The surface this binder covers is a helical face studded with charged side chains, bordered by loops that add backbone, a few nonpolar side chains and some aromatic rings. It belongs to DksA from Kushneria, a transcription factor that binds RNA polymerase, and the chain shown may be only one domain of it.

Target, DksA: MNERQMALEALRYDLRERLRHYRPERSGTPGGPQPATEDDMTRHLARTRQELERVERTLLRIASGEGEYCARCMMTLDGWQLTADPCTTLCAHCQAQPWHHDSPR

The helical part of the site runs from Q50 to S64 and mixes acids (E51, E53, E56) with arginines (R54, R57, R61) around the nonpolar L60. Beside it lies the loop from E66 to C73, and further along the chain come T89, L90 and the stretch from P98 to D102. A binder here has to satisfy charges of both signs and also find places for nonpolar contact.

The binder is a nanobody, a single antibody domain that reaches its target mainly through three loops, CDR1, CDR2 and CDR3. Residues are numbered straight along the chain, not by an antibody scheme.

Starting binder: EVQLLESGGGLVQPGGSLRLSCAASGRTSGVVALAWFRQAPGKERELVSEITMFGRTVYADSVKGRFTISRDNSKNTLYLQMNSLKPEDTAVYYCNAYEESRGSETTYWGQGTLVTVSS

Structure prediction before any mutation:
């Protein structure tokens, strides 16, 4: 098991524990507005679930031998990208392409 | 914006098979991977299988050898062939699209299709 996989497994455990034990009172700061605090907690939970999904997806790719390849072009991901973000999915080249518009290529 | 619509769920006996479909529409050019998730009653949603746009597939250990993910590019449709079904496979199955652009990640979800495995 490599360092990347171990770090992601630890993060997965932490994120799962946060979701299991999350209560609105635990995240409150003295003096914070209650309605804004509840909305902030809802957005915080959503971000936590999104991060967990991101980690789970990456761990599945690693376990299947696919975790080191760009999902778009199949080139090997650079080590510096994986050090900066263990959940990296696209190589730097594919990240730079403008694929989010209606203009297909 | 990607719209996803699942179908093919139903009631099946243990050992049986089902094939789920997910029709994708809208702006799909930014999609990096398509996936199936499932959520059993009282549990968190879990990733079942994923296929990238270049066709690489991955599977959760619990379904390896029994489930097969595939896609038909001409129909813009994702499939999940489920064989040797077990009661623990009972869940709502969701289609998922993962889109990534520079510095931004977006996911899209279908409404789900129920699979019940019961004798």
């Amino acid at each position: 098991m490599n360092e990347r996989q171990m770090a992601l497994e630890a993060l997965r455990y932490d994120l799962r524990e946060r979701l299991r034990h999350y209560r609105p009172e635990r995240s409150g700061t003295p003096g914070g507005p209650q309605p804004a605090t509840e909305d902030d907690m809802t957005r915080h939970l959503a971000r936590t679930r999104q991060e967990l999904e991101r980690v789970e997806r990456t761990l599945l790719r690693i376990a299947s031998g696919e975790g080191e390849y760009c999902a778009r072009c199949m080139m090997t991901l650079d080590g510096w990208q994986l050090t900066a973000d263990p959940c990296t999915t696209l190589c730097a080249h594919c990240q730079a392409q403008p694929w989010h518009h209606d203009s297909p290529r | 914006e990607v719209q996803l619509l699942e179908s093919g769920g139903g009631l099946v006996q243990p050992g049986g098979s089902l094939r789920l479909s997910c029709a994708a529409s809208g702006r799909t050019s930014g999609v990096v991977a398509l996936a199936w998730f499932r959520q059993a009653p009282g549990k968190e949603r879990e990733l079942v299988s994923e296929i990238t746009m270049f066709g690489r597939t991955v599977y959760a250990d619990s379904v390896k050898g029994r489930f097969t993910i595939s896609r038909d590019n001409s129909k813009n449709t994702l499939y999940l062939q489920m064989n040797s079904l077990k009661p623990e496979d009972t869940a709502v199955y969701y289609c998922n699209a993962y889109e990534e652009s520079r510095g931004s990640e977006t996911t899209y979800w279908g409404q789900g299709t129920l699979v019940t495995v019961s004798s």

At the outset, the binder's E50 forms salt bridges with the target's R57 and R61, its R56 pairs with E66, and its E105 pairs with R54. N96 hydrogen-bonds to R57, V32 and E100 rest against L90, and the framework residues L47 and W109 add contacts along the helix. All of these structures, and every verdict on a change below, come from computer prediction and not from laboratory measurement; whether any of these designs really binds is unknown. Each round makes one change to the baseline, the best-ranked design so far, and the starting binder is the first baseline.

The first round tries M53H in CDR2. M53 sits near the target's A71 but makes only glancing contact with it. The change is predicted to be neutral, so M53 stays in the baseline. H53 does settle against R72, a new contact, but the calculation gives it no credit. One plausible reason is that histidine and arginine can both carry positive charge, which makes them unpromising partners.

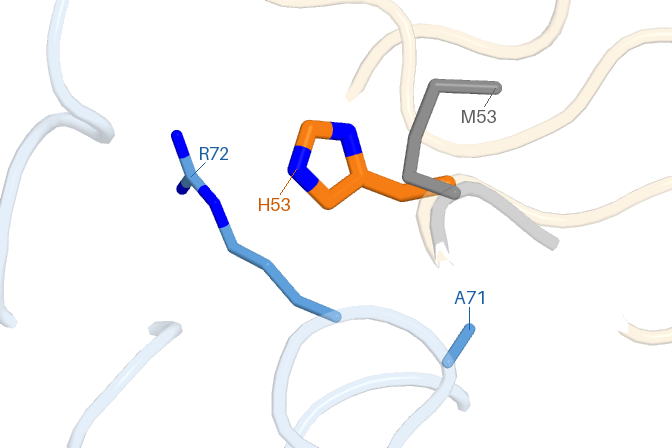
Close-up of M53H with the target's A71 and R72; the old side chain is gray, the new one orange and the target's residues blue. Dashes in these pictures mark polar contacts in a single prediction; some don't hold up in repeat predictions, and the text doesn't count them.

Next comes Y98F in CDR3, which removes a single hydroxyl group. Y98 lies against the target's R57 and T89. The calculation ranks the two versions about equally, and the baseline keeps Y98. F98 touches the same two residues, which suggests that the ring supplies most of what this position offers here, with the hydroxyl adding little.

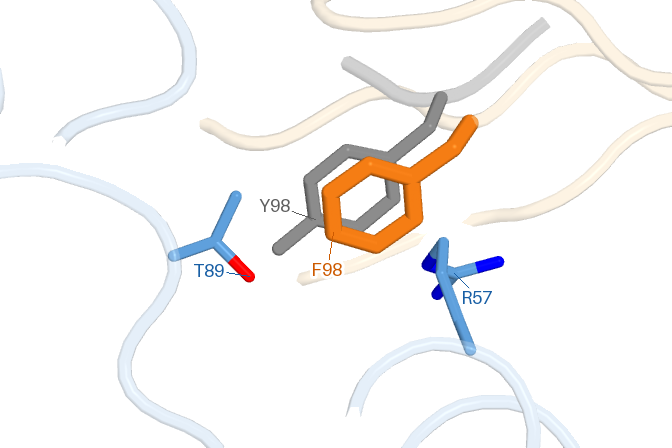
Close-up of Y98F with the target's R57 and T89.

The third round is A33S in CDR1. A33 only grazes the target's R57 and R61. This change ranks better, and S33 enters the baseline. The direct contacts hardly account for it: S33 still just brushes R61, and the one clear gain is elsewhere, where the binder's R102 now rests on P98. A small polar side chain may simply suit a spot beside two arginines better than a methyl group does.

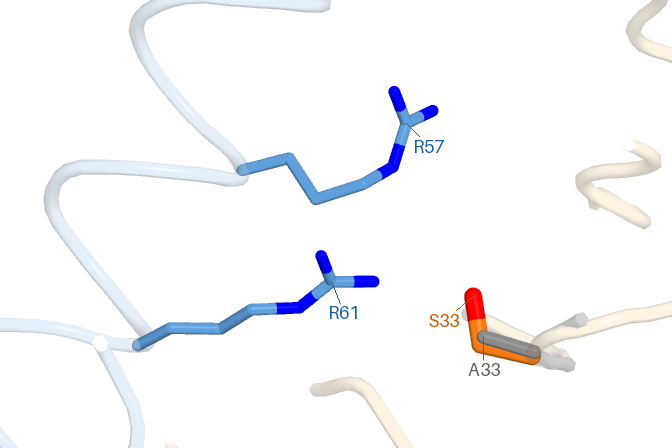
Close-up of A33S with the target's R57 and R61.

Now F54S, in the middle of CDR2. F54 lays its ring against the target's R72. Swapping a large aromatic side chain for a very small polar one is predicted to stabilize the complex, and S54 joins the baseline. S54 hydrogen-bonds to the backbone of A71 through its side chain, forms a second, backbone-to-backbone hydrogen bond with A71, and touches R72 and C73. Its neighbor M53 also gains a backbone hydrogen bond with A71, while R56 leaves M74 and moves onto Y69. The likely reason is that a small side chain lets this loop come close to the target's backbone.

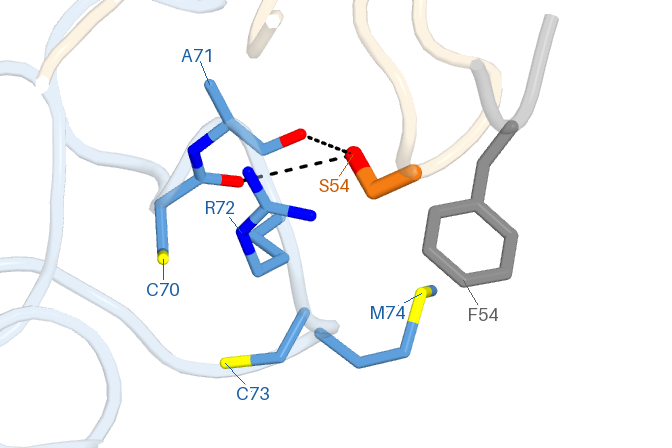
Close-up of F54S with the target's C70, A71, R72, C73 and M74.

If a small polar residue can sit at 54, how about a slightly larger one? S54N tests this, starting from an S54 that bonds to A71 through both side chain and backbone. The prediction shows no real difference, so S54 remains. N54 keeps the backbone-to-backbone bond with A71, and its side chain now reaches the backbone of C70. Asparagine is also polar and can hydrogen-bond, which probably explains why one arrangement replaces the other at no clear cost.

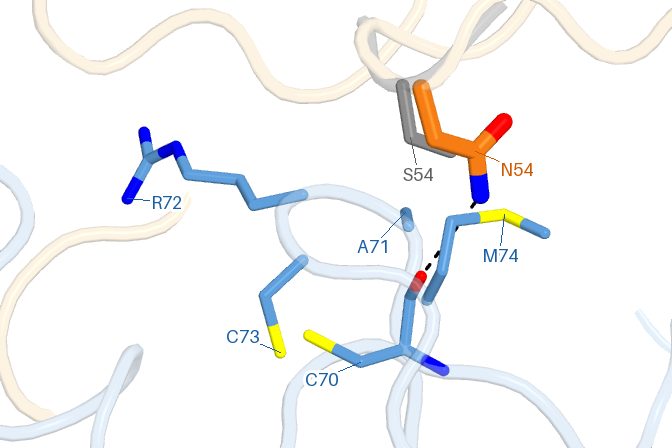
Close-up of S54N with the target's C70, A71, R72, C73 and M74.

V31T moves to CDR1. V31 contributes through its backbone, which hydrogen-bonds to the target's R72; its side chain has no listed contact. The change is disfavored by the calculation, and V31 stays. T31 keeps that same backbone bond, so the direct contacts do not explain the loss. What does shift is CDR2, where S54 and R56 both come to lean on M74.

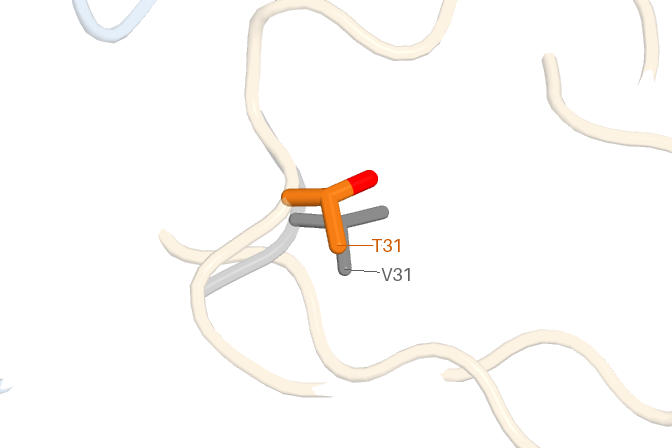
Close-up of V31T, with no target residue close enough to be drawn.

R27Q, also in CDR1, takes away a positive charge at the edge of the interface. R27 has only a passing contact with the target's P104. The outcome is level, and R27 is kept. Q27 lies against H101 instead, but this brings no predicted gain. An arginine that pairs with no acid on the target probably has little to lose when its charge goes.

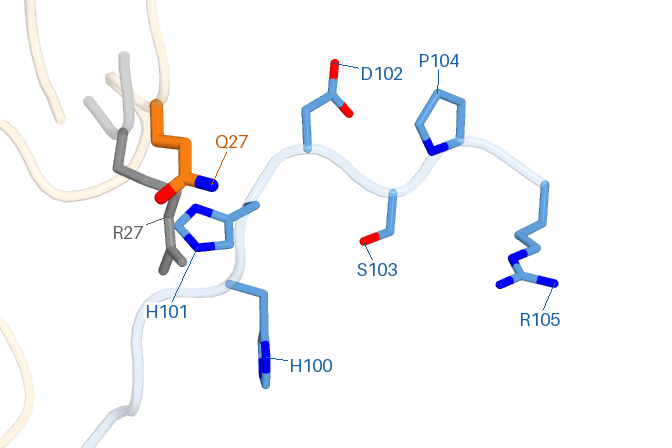
Close-up of R27Q with the target's H100, H101, D102, S103, P104 and R105.

Back at position 54, S54T keeps the hydroxyl and adds one methyl group. S54 still has its side-chain and backbone hydrogen bonds to A71 and its contacts with R72 and C73. The new version is a poorer predicted binder, so serine holds its place. T54 loses both hydrogen bonds and only skims A71, R72 and M74. M53 loses its backbone bond with A71 as well, and R56 swaps Y69 for M74. The extra bulk is the likely culprit, since the hydroxyl is still there.

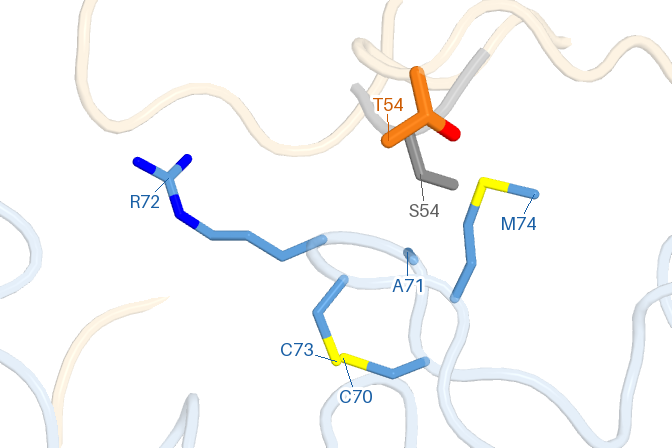
Close-up of S54T with the target's C70, A71, R72, C73 and M74.

R56L replaces a long, positively charged side chain in CDR2 with a nonpolar one. R56 forms a salt bridge with the target's E66 and lies along Y69. The calculation predicts a loss, and R56 stays. L56 still touches E66 and adds M74, but it cannot pair with an acid. The surroundings suffer too: M53 loses its backbone bond with A71, S54 leaves C73, and V58 leaves E66. The missing charge is the simplest explanation.

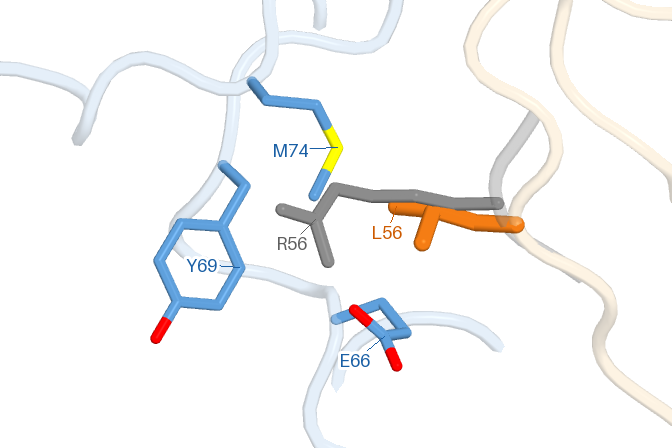
Close-up of R56L with the target's E66, Y69 and M74.

T107A, in CDR3, trims a side chain that lightly brushes the target's Q50, E53 and R57. The ranking hardly moves, and T107 remains in the baseline. A107 has no lasting contact with the target. A side chain that contributes so little can probably be shortened without much consequence.

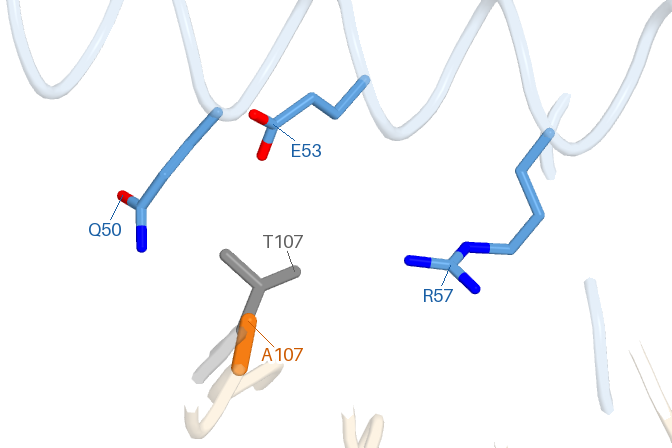
Close-up of T107A with the target's Q50, E53 and R57.

V58A makes a similar cut at a busier position. V58, at the end of CDR2, touches four target residues: L60, R61, S64 and E66. The smaller side chain is favored by the calculation, and A58 is carried forward. On paper this is surprising, because A58 keeps only the contact with L60. The neighboring Y59 gains a backbone hydrogen bond to S64, which may help, but the contacts do not fully explain the result. It is a useful reminder that more contacts need not mean a better predicted binder.

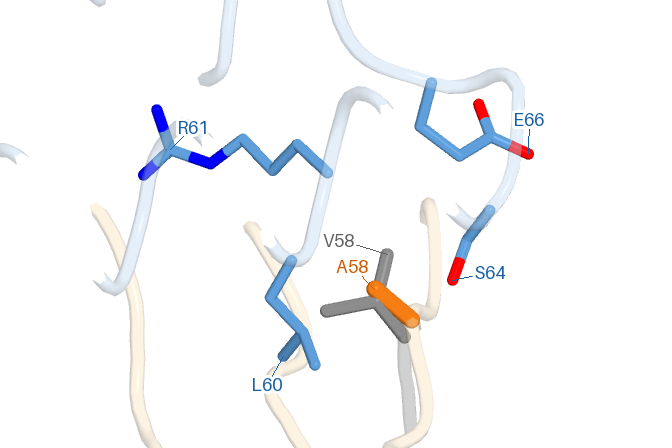
Close-up of V58A with the target's L60, R61, S64 and E66.

With A58 in place, S54T is tried again. In this baseline S54's side chain hydrogen-bonds to the backbone of both C70 and A71, alongside its backbone-to-backbone bond with A71. Threonine again ranks worse, and S54 stays. T54 rests on R72 and M74 but has none of those hydrogen bonds. The backbone bonds from V31 to R72, from M53 to A71 and from E105 to Q50 vanish too. As before, the added methyl group seems to be more than this spot can take.

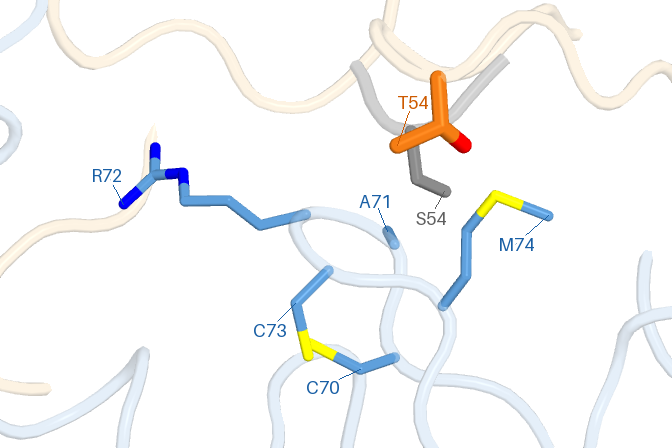
Close-up of S54T, made on the later baseline, with the target's C70, A71, R72, C73 and M74.

G30D puts a negative charge in CDR1. G30 has no side chain and just brushes the target's R72. An acid near an arginine looks promising, yet the prediction is a tie, and G30 is retained. D30 does form a hydrogen bond to R72, but through its backbone. No salt bridge appears, so the new charge seems to go unused.

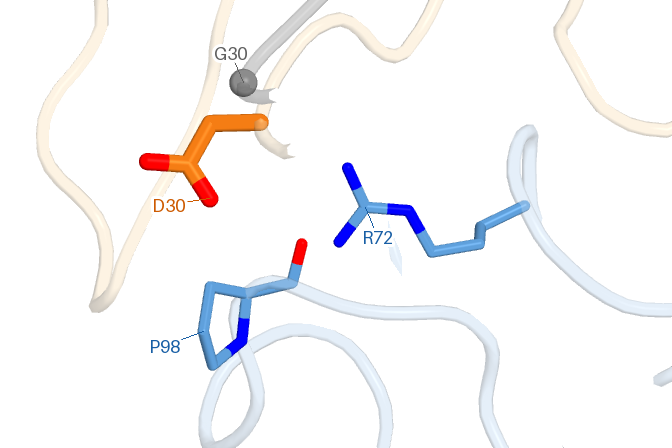
Close-up of G30D with the target's R72 and P98.

E105Y, in CDR3, asks whether an aromatic ring can replace a charge that already has a partner. E105 forms a salt bridge with the target's R54, and its backbone hydrogen-bonds to Q50. The change is predicted to stabilize the complex, and Y105 becomes part of the baseline. Y105 spreads over Q50, E51 and R54. Elsewhere S33 now hydrogen-bonds to R57, E50 reaches R61 and Y98 reaches R54, while Y59 loses its bond to S64. A plausible reason is that the broad ring covers more of this mixed surface than the acid did, enough to outweigh the lost salt bridge.

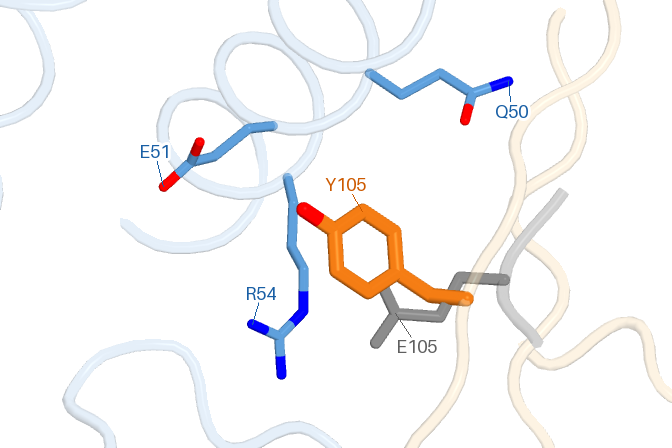
Close-up of E105Y with the target's Q50, E51 and R54.

S54E brings a longer, negatively charged side chain to position 54, where S54 is still hydrogen-bonded to C70 and A71 and in contact with R72 and C73. It is predicted to destabilize the complex, so S54 stays. E54 merely skirts A71 and R72 and forms no salt bridge with that arginine. R56 swings over to hydrogen-bond with the backbone of C70 and A71, but it gives up Y69, and M53 loses its bond with A71. Size is again a likely problem, and here the charge finds no partner.

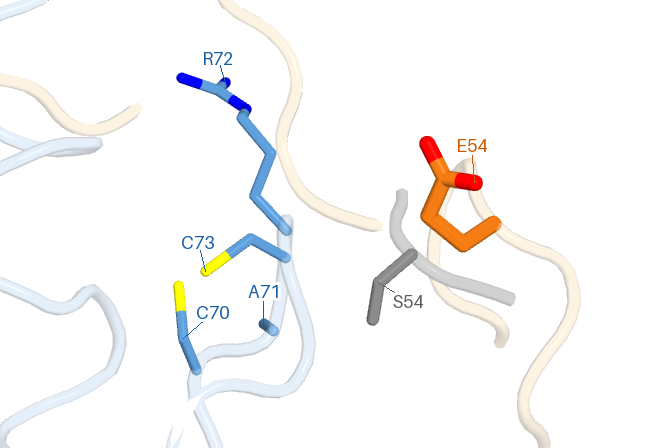
Close-up of S54E with the target's C70, A71, R72 and C73.

G30D returns on the updated baseline, where G30 lightly touches both R72 and W99 of the target. Once more there is no meaningful difference, and glycine is kept. D30 has only a slight contact with R72, though Y59 recovers its backbone bond to S64. The acid again fails to pair with the arginine, which fits the flat result.

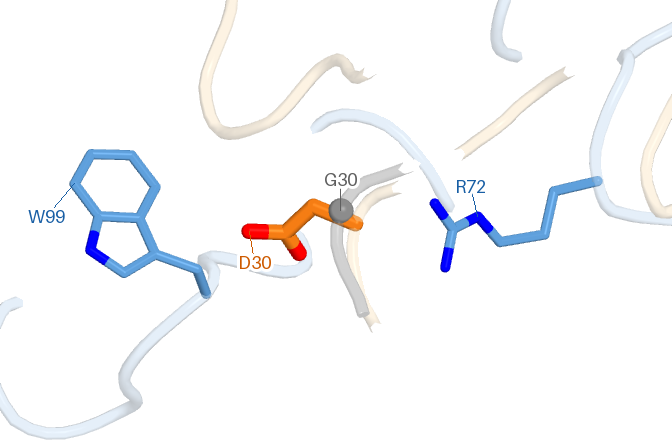
Close-up of G30D, made on the later baseline, with the target's R72 and W99.

G30S tries a small, uncharged polar side chain in the same place, against the same light contacts with R72 and W99. The two designs come out about even, and G30 remains. S30 settles against W99, T106 gains a hydrogen bond to Q50, and Y59 again bonds to S64. These look like improvements, yet the ranking does not reflect them, and the contacts do not say why.

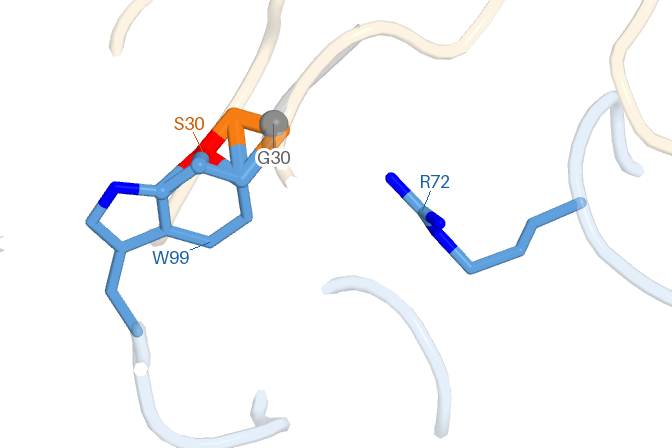
Close-up of G30S with the target's R72 and W99.

T52I exchanges a polar CDR2 side chain for a larger, nonpolar one. T52 rests against the target's A71. The new version ranks worse, and T52 stays. I52 keeps A71 and adds R61, so its own contacts grow. The neighbors pay: M53 loses its backbone bond with A71, S54 loses its bond to C70 and its contact with R72, and both S54 and R56 turn toward M74. The greater bulk probably disturbs a closely fitted loop.

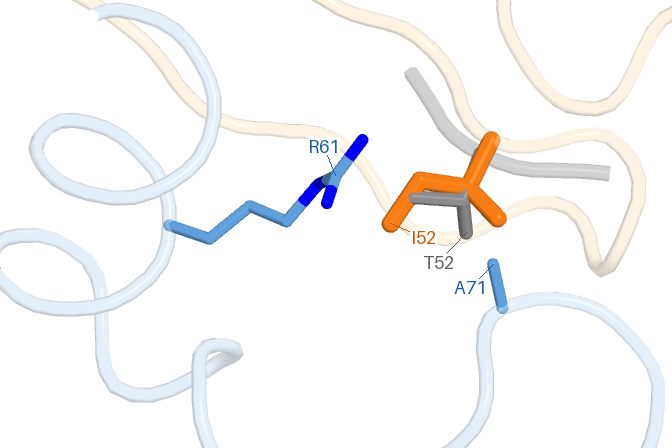
Close-up of T52I with the target's R61 and A71.

The best design overall is therefore the baseline that came out of the E105Y round. It differs from the starting binder by A33S, F54S, V58A and E105Y, and it is predicted to bind far better.

Final binder: EVQLLESGGGLVQPGGSLRLSCAASGRTSGVVSLAWFRQAPGKERELVSEITMSGRTAYADSVKGRFTISRDNSKNTLYLQMNSLKPEDTAVYYCNAYEESRGSYTTYWGQGTLVTVSS

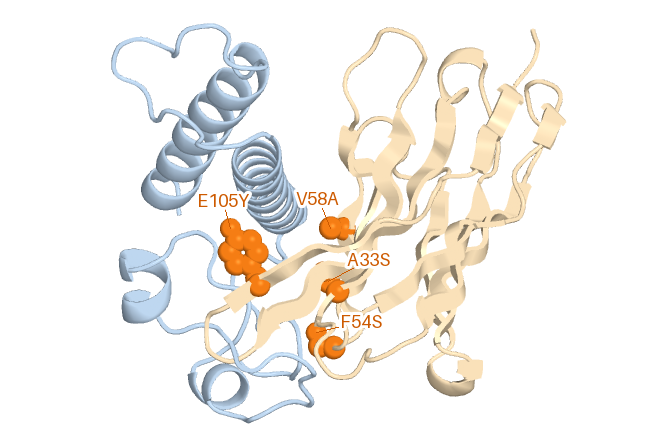
The whole final complex, with the target in pale blue, the binder in pale orange and the side chains that differ from the start as orange spheres.

What, then, does this target want from a binder? The predictions favor a CDR2 that lies close to the loop from C70 to C73 and bonds to its backbone. Position 54 is the clearest case: it wants a small polar side chain. Serine ranks better than phenylalanine, asparagine matches serine, and threonine and glutamate both rank worse. Position 52 favors threonine over the bulkier isoleucine, and position 56 favors an arginine that can pair with E66. Every change that ranks worse, including V31T in CDR1, also brings S54, R56 or their replacements toward M74. That is a pattern and not a proven cause, but it is a useful warning sign.

Along the helix, the target's arginines call for acidic or polar partners. E50 holds R57 and R61 through salt bridges, and N96 and S33 hydrogen-bond to R57. E50 and N96 are never varied, so their importance is inferred from their contacts alone. Serine is favored over alanine at position 33. At position 105 a tyrosine lying across Q50, E51 and R54 is favored over a glutamate paired with R54, so a salt bridge is not always the best use of a position. At position 58 alanine is favored over valine, for reasons the contacts leave partly open.

Nonpolar and aromatic side chains still have a place: L47 against L60 and R57, V32 against L90, and W109 beside E53, though none of these is tested by a change. Positions 27, 30, 53, 98 and 107 tolerate the changes tried there, with one caution. In the final design Y98 hydrogen-bonds to R54 and T107 to E53, contacts that were absent when those two positions were tested, so their tolerance may not carry over. What the predictions advise against is bulk at 52 and 54, the loss of the positive charge at 56, and adding a charge merely because an opposite one is nearby.